A glycine at the end of a helix, its backbone open to hydrogen bonding and charged side chains close by, marks this site on a C-GCAxxG-C-C family protein from Oscillospiraceae. The binder is an antibody Fv. Every structure and every effect on binding described here is computed, not measured.

Target: MLEKRCVDYFGQDHNCSMSTFHGGCDEWGVSPCDQTMCVMRGYGGGFGCGNVCGALTGAIAALAAYYIRDPQQRSEAFSQAAAGVVADFKQAFGSEMCADIAPRYKSQGRRCDEVVALTARLMEKYKK

Starting design: VH: EVKLEESGGGLVQPGGSMKLSCVASGFTLSDYEMNWVRQSPEKGLEWVAEIEEEMFMGGTHYAESVKGRFTISRDDSKSSVYLQMNNLRPEDTGIYYCTRVRGTTLDYWGQGTLVTVSA VL: DIVLTQSPASLAVSLGQRATISCRASESLEFVEYNYLNWFQQKPGQPPKLLIYSASNLYSGVPARFSGSGSGTDFSLNIHPMEEDDIAMYFCQQMRKLPLTFGGGTKLEIK

Predicted complex (target, then binder):
Amino acid sequence: MLEKRCVDYFGQDHNCSMSTFHGGCDEWGVSPCDQTMCVMRGYGGGFGCGNVCGALTGAIAALAAYYIRDPQQRSEAFSQAAAGVVADFKQAFGSEMCADIAPRYKSQGRRCDEVVALTARLMEKYKK
Amino acid sequence: EVKLEESGGGLVQPGGSMKLSCVASGFTLSDYEMNWVRQSPEKGLEWVAEIEEEMFMGGTHYAESVKGRFTISRDDSKSSVYLQMNNLRPEDTGIYYCTRVRGTTLDYWGQGTLVTVSA
Amino acid sequence: DIVLTQSPASLAVSLGQRATISCRASESLEFVEYNYLNWFQQKPGQPPKLLIYSASNLYSGVPARFSGSGSGTDFSLNIHPMEEDDIAMYFCQQMRKLPLTFGGGTKLEIK
Repeated sequence: MLEKRCVDYFGQDHNCSMSTFHGGCDEWGVSPCDQTMCVMRGYGGGFGCGNVCGALTGAIAALAAYYIRDPQQRSEAFSQAAAGVVADFKQAFGSEMCADIAPRYKSQGRRCDEVVALTARLMEKYKK
Repeated sequence: EVKLEESGGGLVQPGGSMKLSCVASGFTLSDYEMNWVRQSPEKGLEWVAEIEEEMFMGGTHYAESVKGRFTISRDDSKSSVYLQMNNLRPEDTGIYYCTRVRGTTLDYWGQGTLVTVSA
Repeated sequence: DIVLTQSPASLAVSLGQRATISCRASESLEFVEYNYLNWFQQKPGQPPKLLIYSASNLYSGVPARFSGSGSGTDFSLNIHPMEEDDIAMYFCQQMRKLPLTFGGGTKLEIK
């Protein structure tokens, strides 16, 4: 289950961006190299400043890795899937920004594992 | 290779102040959330405070029993975490450990520094 | 706050036999099959050392005779076969939410 893969990574040693990206890659048979994982780490915590949620950026990256197999390729299927995920994410949380979302969970002494889980379900809903 | 070394403990009177230090080596401190956990015979192991990694805005959280009296801070350029303790009480007595968070674990602990609050 | 209740408080086990330590949480530690429950070993004069994370995952360098099981609110640490080096205090600890909390500990001795 994609949701379980992403939550497992988030509990171990992945930030939210790495978690949704790596979980999606595993589910869809994409093998990211170490360099790609380093790139994804940089998107955690809303770029380290509360910007766009890392769970969302990781999801988009996984969809891209699945649909776009050549750096010169444009993919309408990717664009449609990404747009769906982003729209539903914003509807569910009222924002795409880590600074708006994370405090709701941190005020309760919790991590954003529920955000990772929902984002995984959205990835699954909109992929193909 | 990972080491955490606490220092700054000792004997202090109730109402006094003390600053604990934790020096990290063998890893890049700025990548990790860090915690203070204390241990006493009466209360066992008790979480005191956390400070998030610098990349995630360095947020801090405290146990209710120390809120307003203790301040956790970090200086990543010195590979150090600090705990400023003010208005100390006898119930703050214990061994204070600095711990590293990895995912949902406390994977490395220092040797601890003893704090004794007694008249 | 999540209360962790360990049992027994003290346990004596013969060399080569099985030691079982229980931990019960006051509310579920499970989210999407991930269990936010860790086990630690502490020897006299030493800090706690991580043994098991996420209820059942063996931490790097920990002997295979240690194992963890359980989910939700009920967890167990097993040591089999019991060795002299295993004489220590054992603590469960939850990472589900703040404040982080620990069990009261179980003293394990050789019978």

Binder residues are marked HC (heavy chain) or LC (light chain), and unmarked residues belong to the target. Numbering runs sequentially along each chain. Each step modifies the template, meaning the best design so far.

## Step 1: Two tyrosines

Q: LC Y34 rests against D8 and G11 and hydrogen bonds to the G11 backbone, while framework residue LC Y53 grazes Q12. What follows from LC Y to F at position 34 and Y to I at position 53?

A: The modelled interface deteriorates, so the template stays. Phenylalanine still packs but has no hydroxyl for G11, isoleucine finds no steady contact, and HC G103 loses its backbone bond to Q12. The missing hydrogen bonds are a likely cause.

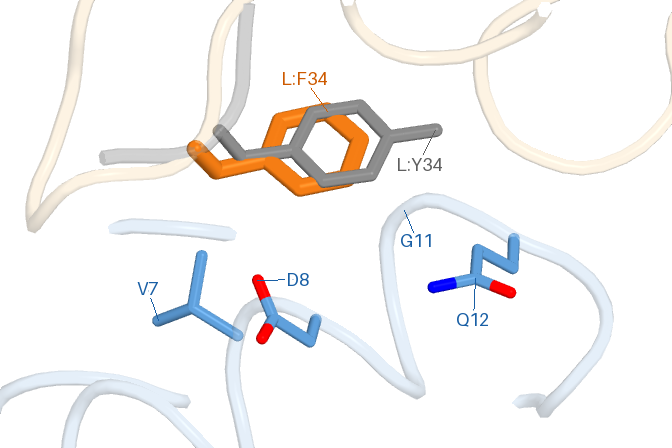
LC Y to F at position 34, with the old side chain gray, the new one orange, and target residues V7, D8, G11 and Q12 blue. The close-ups each come from a single predicted structure, whose polar contacts are dashed; only those that persist from model to model count as bonds in the text.

## Step 2: Rings in the heavy loops

Q: HC M55 in CDR-H2 lies against G42, and HC G103 in CDR-H3 bonds backbone to backbone with Q12. What about HC M to Y at position 55 and G to P at position 103?

A: The predicted effect is strongly negative, and no reliable pose emerges. Proline restricts the backbone and lacks an amide hydrogen, which may disrupt the loop, though the bulky tyrosine could also contribute.

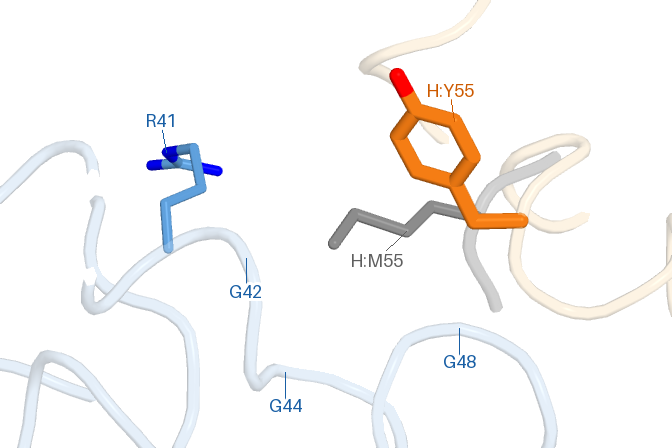
HC M to Y at position 55, overlaid on the template's pose near R41, G42, G44 and G48.

## Step 3: Opposite the aspartates

Q: HC R102 forms a salt bridge with D13, and LC Y36 hydrogen bonds to D113. How do HC R to E at position 102 and LC Y to R at position 36 fare?

A: The modelled interface deteriorates sharply. Without a trustworthy pose, reasons are guesses: glutamate may repel D13, and arginine may fit poorly in the tyrosine's space.

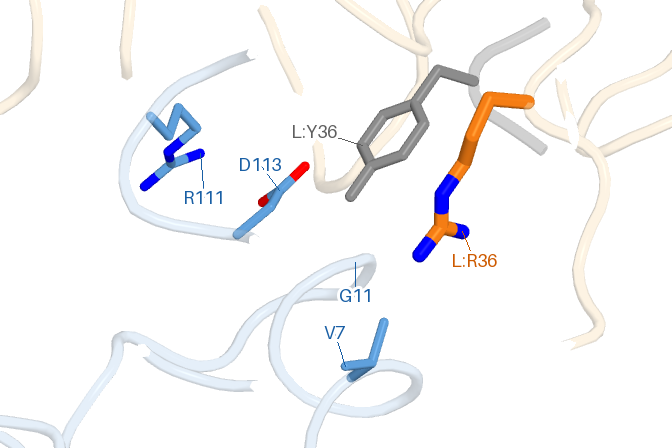
LC Y to R at position 36, with V7, G11, R111 and D113.

## Step 4: Hydrophobic side chains

Q: HC G103 bonds to the Q12 backbone, LC Y53 brushes Q12, and LC L98 packs and backbone bonds with G109. What comes of HC G to V at position 103, plus LC Y to W at position 53 and L to I at position 98?

A: A large negative effect is predicted, and the binder cannot be placed with confidence. Both variants that replace HC G103 fare badly, hinting that the loop needs glycine, but neither isolates it.

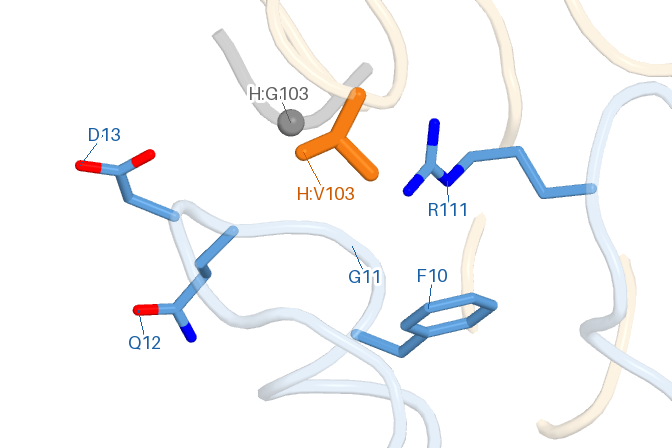
HC G to V at position 103, with G11, Q12, D13 and R111.

## Step 5: Leucines and a proline

Q: HC R102 pairs with D13, LC Y34 bonds to G11, and LC R96 pairs with D113 while close to the like-charged R110. What happens with HC R to L at position 102, plus LC Y to L at position 34 and R to P at position 96?

A: The modelled interface deteriorates greatly. The new residues offer only packing, HC G103 loses its Q12 bond, and HC T104 loses its side-chain bond to G11. Stripping out this polar network probably explains the result.

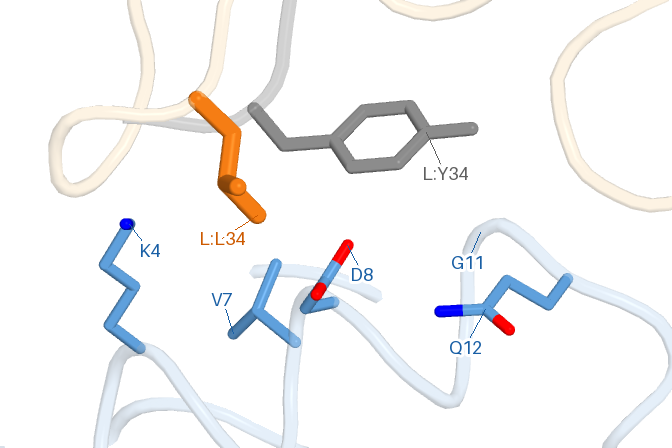
LC Y to L at position 34, with K4, V7, D8 and G11.

## Step 6: Adding charges

Q: HC F56 covers G44 and G45, LC Y53 skims Q12, and LC L98 in CDR-L3 meets G109. What about HC F to D at position 56, with LC Y to R at position 53 and L to R at position 98?

A: The predicted effect is positive, and all three substitutions enter the template. HC D56 forms a salt bridge with K106, LC R98 bonds to the backbones of K106, G109 and R110, and LC R53 remains marginal. R110 gains a salt bridge with HC E33 and a bond to the HC G103 backbone, while LC R96 leaves R110 and D113. A better polar match to this basic stretch seems responsible, though no single substitution can claim it.

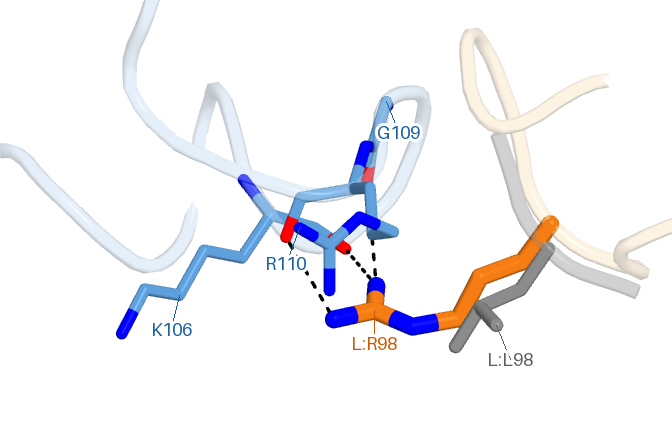
LC L to R at position 98, with K106, G109 and R110.

## Step 7: A hydroxyl and a charge

Q: HC T104 bonds to G11 through both backbone and side chain, and LC R96 now pairs with E114. What do HC T to V at position 104 and LC R to N at position 96 do?

A: Their predicted effect is negative. Valine keeps the backbone bond but lacks the hydroxyl, asparagine hardly reaches G109 and R110, and HC G103 releases R110. Any of these polar losses could matter.

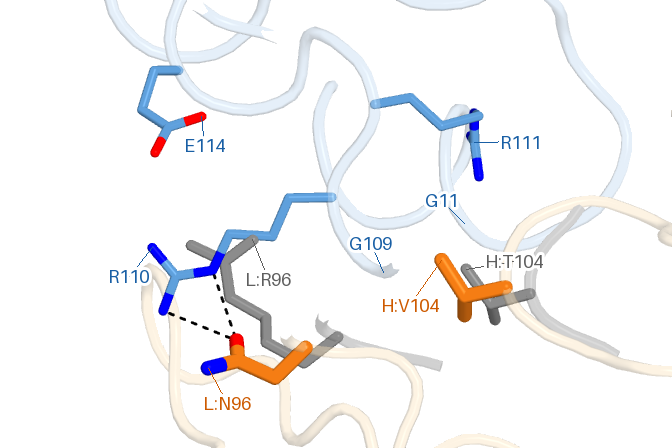
HC T to V at position 104 and LC R to N at position 96, with G11, R110, R111 and E114.

## Step 8: Arginine in CDR-L1

Q: LC Y34 lies along V7, D8 and G11, bonding to the G11 backbone. What does LC Y to R at position 34 do alone?

A: The modelled interface is about as good as before, and the template keeps tyrosine. Arginine preserves the G11 bond and trades packing against D8 for a salt bridge, apparently an even exchange.

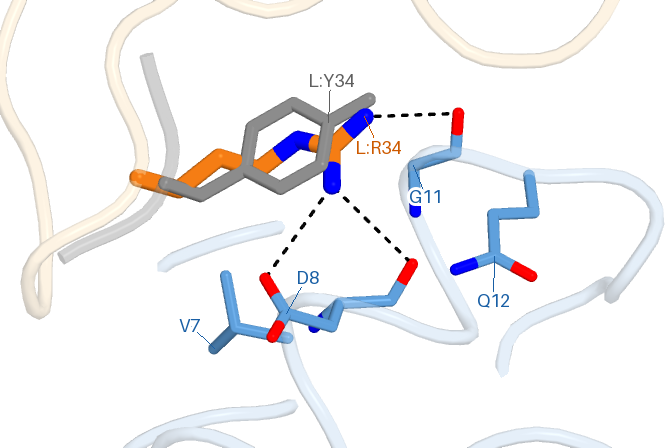
LC Y to R at position 34, with V7, D8, G11 and Q12.

## Step 9: Across the light chain

Q: LC E33 touches K4, LC Y36 bonds to D113, and LC R98 holds the backbone around G109. How about LC E to Q at position 33, Y to F at position 36 and R to E at position 98?

A: The modelled interface deteriorates. All three still pack, but phenylalanine and glutamate cannot donate the old hydrogen bonds. That loss probably outweighs new bonds from LC R53 to the G11 and Q12 backbones.

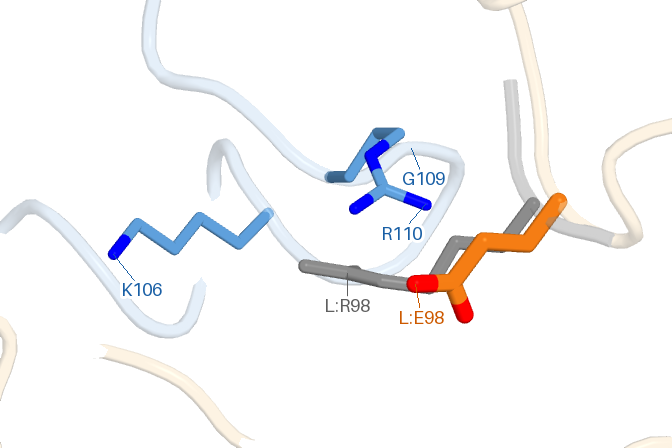
LC R to E at position 98, with K106, G109 and R110.

## Step 10: Facing the helices

Q: LC F31 nestles among V7, D113, E114 and A117, LC Y34 contacts V7, D8 and G11, and LC R53 grazes Q12. What follows LC F to Y at position 31, Y to D at position 34 and R to K at position 53?

A: The predicted effect is heavily negative. LC Y31 loses V7, and LC K53 has no stable partner. LC D34 pairs with K4 but gives up G11 and sits beside D8, where repulsion plausibly adds to the cost.

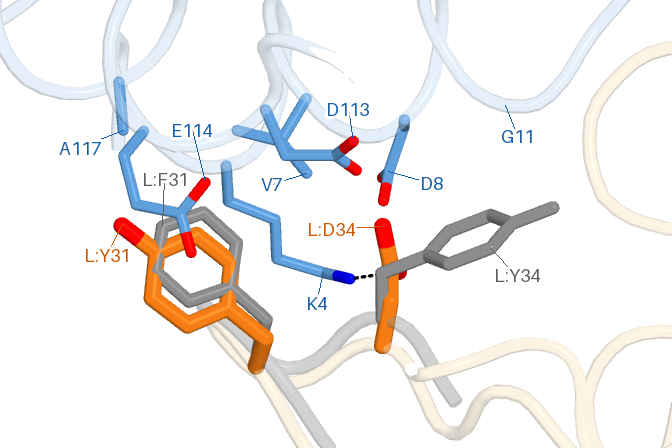
LC F to Y at position 31 and Y to D at position 34, with K4, V7, D8, D113 and E114.

## Step 11: Both CDR3 loops

Q: HC T104 bonds to G11, and LC R98 to the backbones of K106, G109 and R110. What results from HC T to D at position 104 and LC R to L at position 98?

A: Together they have a negative predicted effect. Aspartate gains salt bridges with R110 and R111, but loses the side-chain bond to G11 and approaches the acidic D113. Leucine merely leans on R110, so the lost backbone bonds may be to blame.

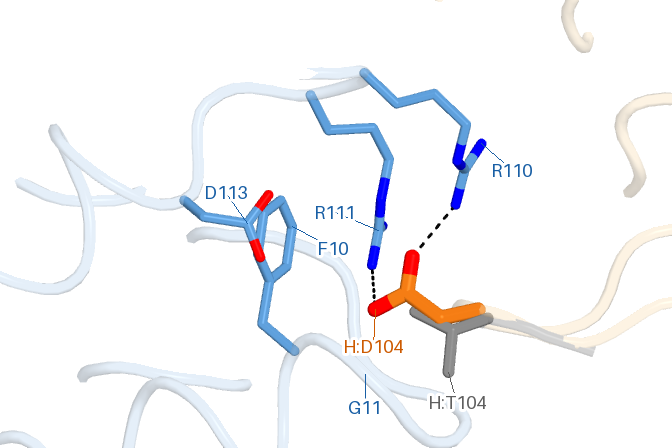
HC T to D at position 104, with G11, R110, R111 and D113.

## Step 12: Within CDR-H3

Q: HC V101 just reaches R110, and HC T104 still holds G11. What if HC T to D at position 104 comes with HC V to S at position 101?

A: The modelled interface improves, and both substitutions are carried forward. Aspartate makes the same contacts as in step 11, serine makes no lasting contact, and HC M55 picks up G48. The contrast suggests that losing LC R98 hurts in step 11, although serine may help indirectly here.

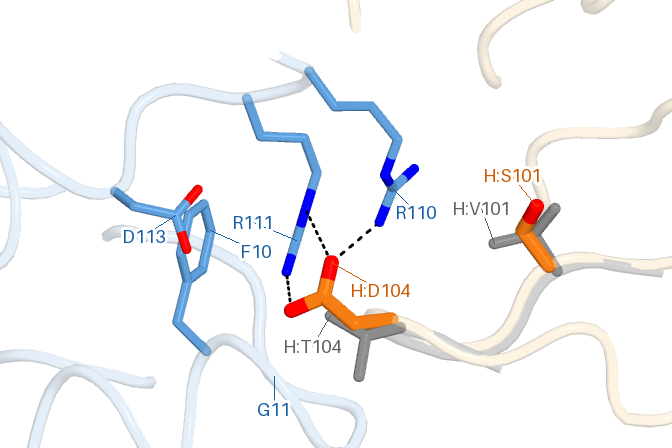
HC T to D at position 104 and V to S at position 101, with G11, R110, R111 and D113.

## Step 13: Neutral polar residues

Q: HC D104 pairs with R110 and R111, LC R53 now rests on Q12, and LC L100 brushes R110. What about HC D to Y at position 104, plus LC R to Q at position 53 and L to T at position 100?

A: The predicted effect is negative. Tyrosine packs broadly and bonds to D113, while glutamine and threonine make only glancing contact. The salt bridges and the bond from HC G103 to R110 disappear, and extra packing seemingly cannot compensate.

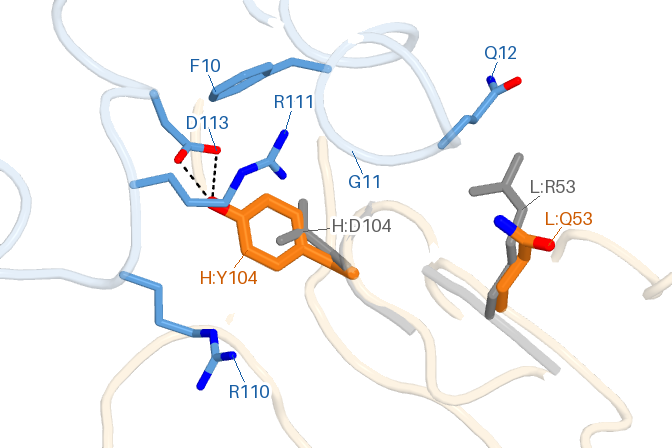
HC D to Y at position 104 and LC R to Q at position 53, with G11, Q12, R110, R111 and D113.

## Step 14: A pair in CDR-L1

Q: LC F31 spans V7, D113, E114 and A117, and LC E33 lies against K4. How do LC F to Y at position 31 and E to P at position 33 fare?

A: The modelled interface deteriorates severely, leaving no dependable pose. Proline may distort the loop, or the added hydroxyl may fit badly between the helices, which would also agree with step 10.

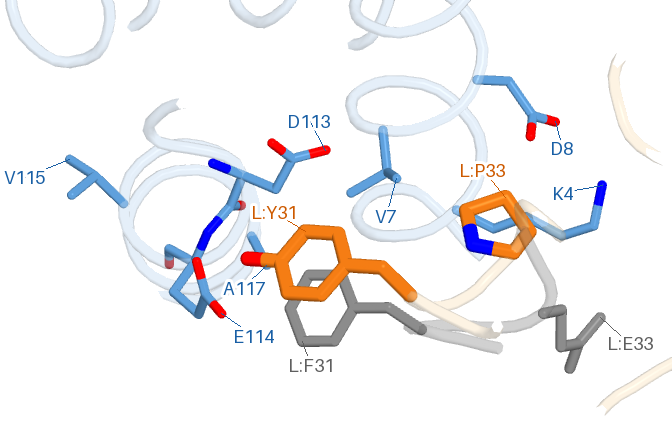
LC F to Y at position 31 and E to P at position 33, overlaid on the template's pose near K4, V7, E114 and A117.

## Step 15: Beside D13

Q: HC R102 both packs and forms a salt bridge with D13. What does HC R to L at position 102 do alone?

A: The predicted effect is roughly neutral, so the template is unchanged. Leucine keeps the packing, and LC R53 gains a bond to the G11 backbone. The salt bridge appears dispensable here.

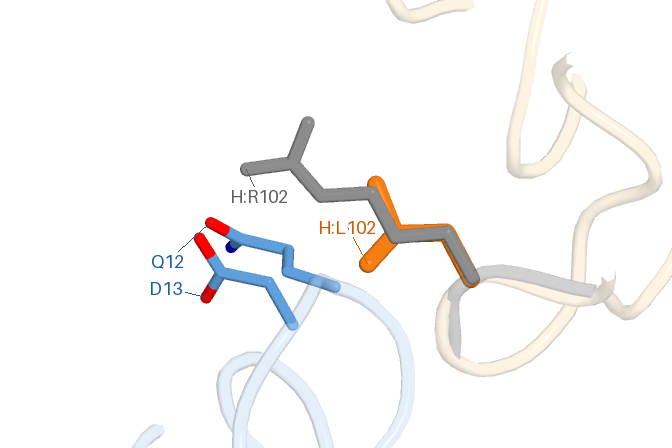
HC R to L at position 102, with Q12 and D13.

## Step 16: Beside D8

Q: LC Y34 still lines V7, D8 and G11 and bonds to the G11 backbone. What does LC Y to R at position 34 do in the current template?

A: The modelled interface improves, and arginine is kept. It packs against all three residues and forms a salt bridge with D8, while LC R53 takes up bonding to G11. LC E33 gains a backbone bond to K4 and LC K97 meets G109, though HC G103 loses its Q12 bond and LC R98 its side-chain bond to G109. The same substitution is neutral in step 8, so its value seems to depend on the intervening CDR-H3 changes.

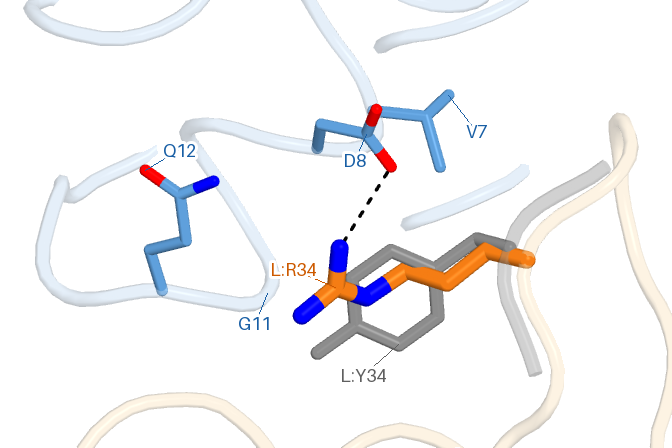
LC Y to R at position 34, beside V7, D8, G11 and Q12.

## What this target wants

Step 16 gives the best design, with a predicted interface that is confident and far better than the starting one. Its new residues are HC D56, S101 and D104, and LC R34, R53 and R98.

Final design: VH: EVKLEESGGGLVQPGGSMKLSCVASGFTLSDYEMNWVRQSPEKGLEWVAEIEEEMDMGGTHYAESVKGRFTISRDDSKSSVYLQMNNLRPEDTGIYYCTRSRGDTLDYWGQGTLVTVSA VL: DIVLTQSPASLAVSLGQRATISCRASESLEFVERNYLNWFQQKPGQPPKLLIRSASNLYSGVPARFSGSGSGTDFSLNIHPMEEDDIAMYFCQQMRKRPLTFGGGTKLEIK

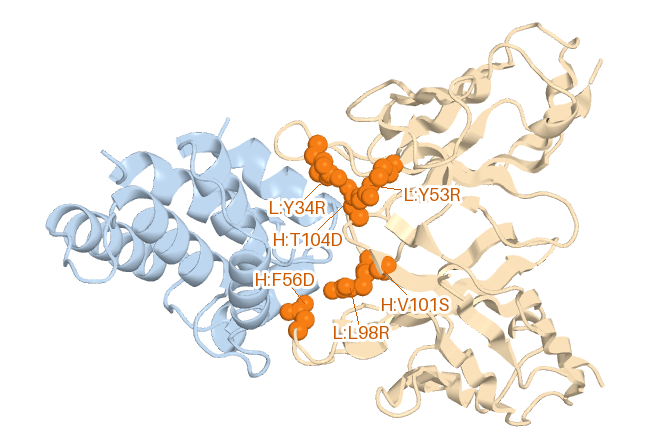
The final complex, with the target pale blue, the binder pale orange, and side chains that differ from the start as orange spheres.

The predictions favor acids around the target's basic stretch: HC E52 and D56 for K106, and HC E33 for R110. Arginine at LC position 98 complements them by bonding to that stretch's backbone. HC D104 holds G11 backbone to backbone, although its earlier salt bridges are not evident in the final model.

Along the helices, the favored designs keep phenylalanine at LC position 31 and tyrosine at LC position 36 for D113. LC position 34 suits a large hydrogen bond donor, tyrosine or, in the final context, arginine, and LC R53 reaches the backbone at G11 and Q12. HC position 102 accepts arginine or leucine.

The predictions disfavor variants that replace HC G103, put prolines into the contact loops, place acids beside D8 or D13, or trade hydrogen bond donors at LC positions 34, 36 and 98 for packing alone. These warnings come from combined substitutions, so each one's share remains uncertain.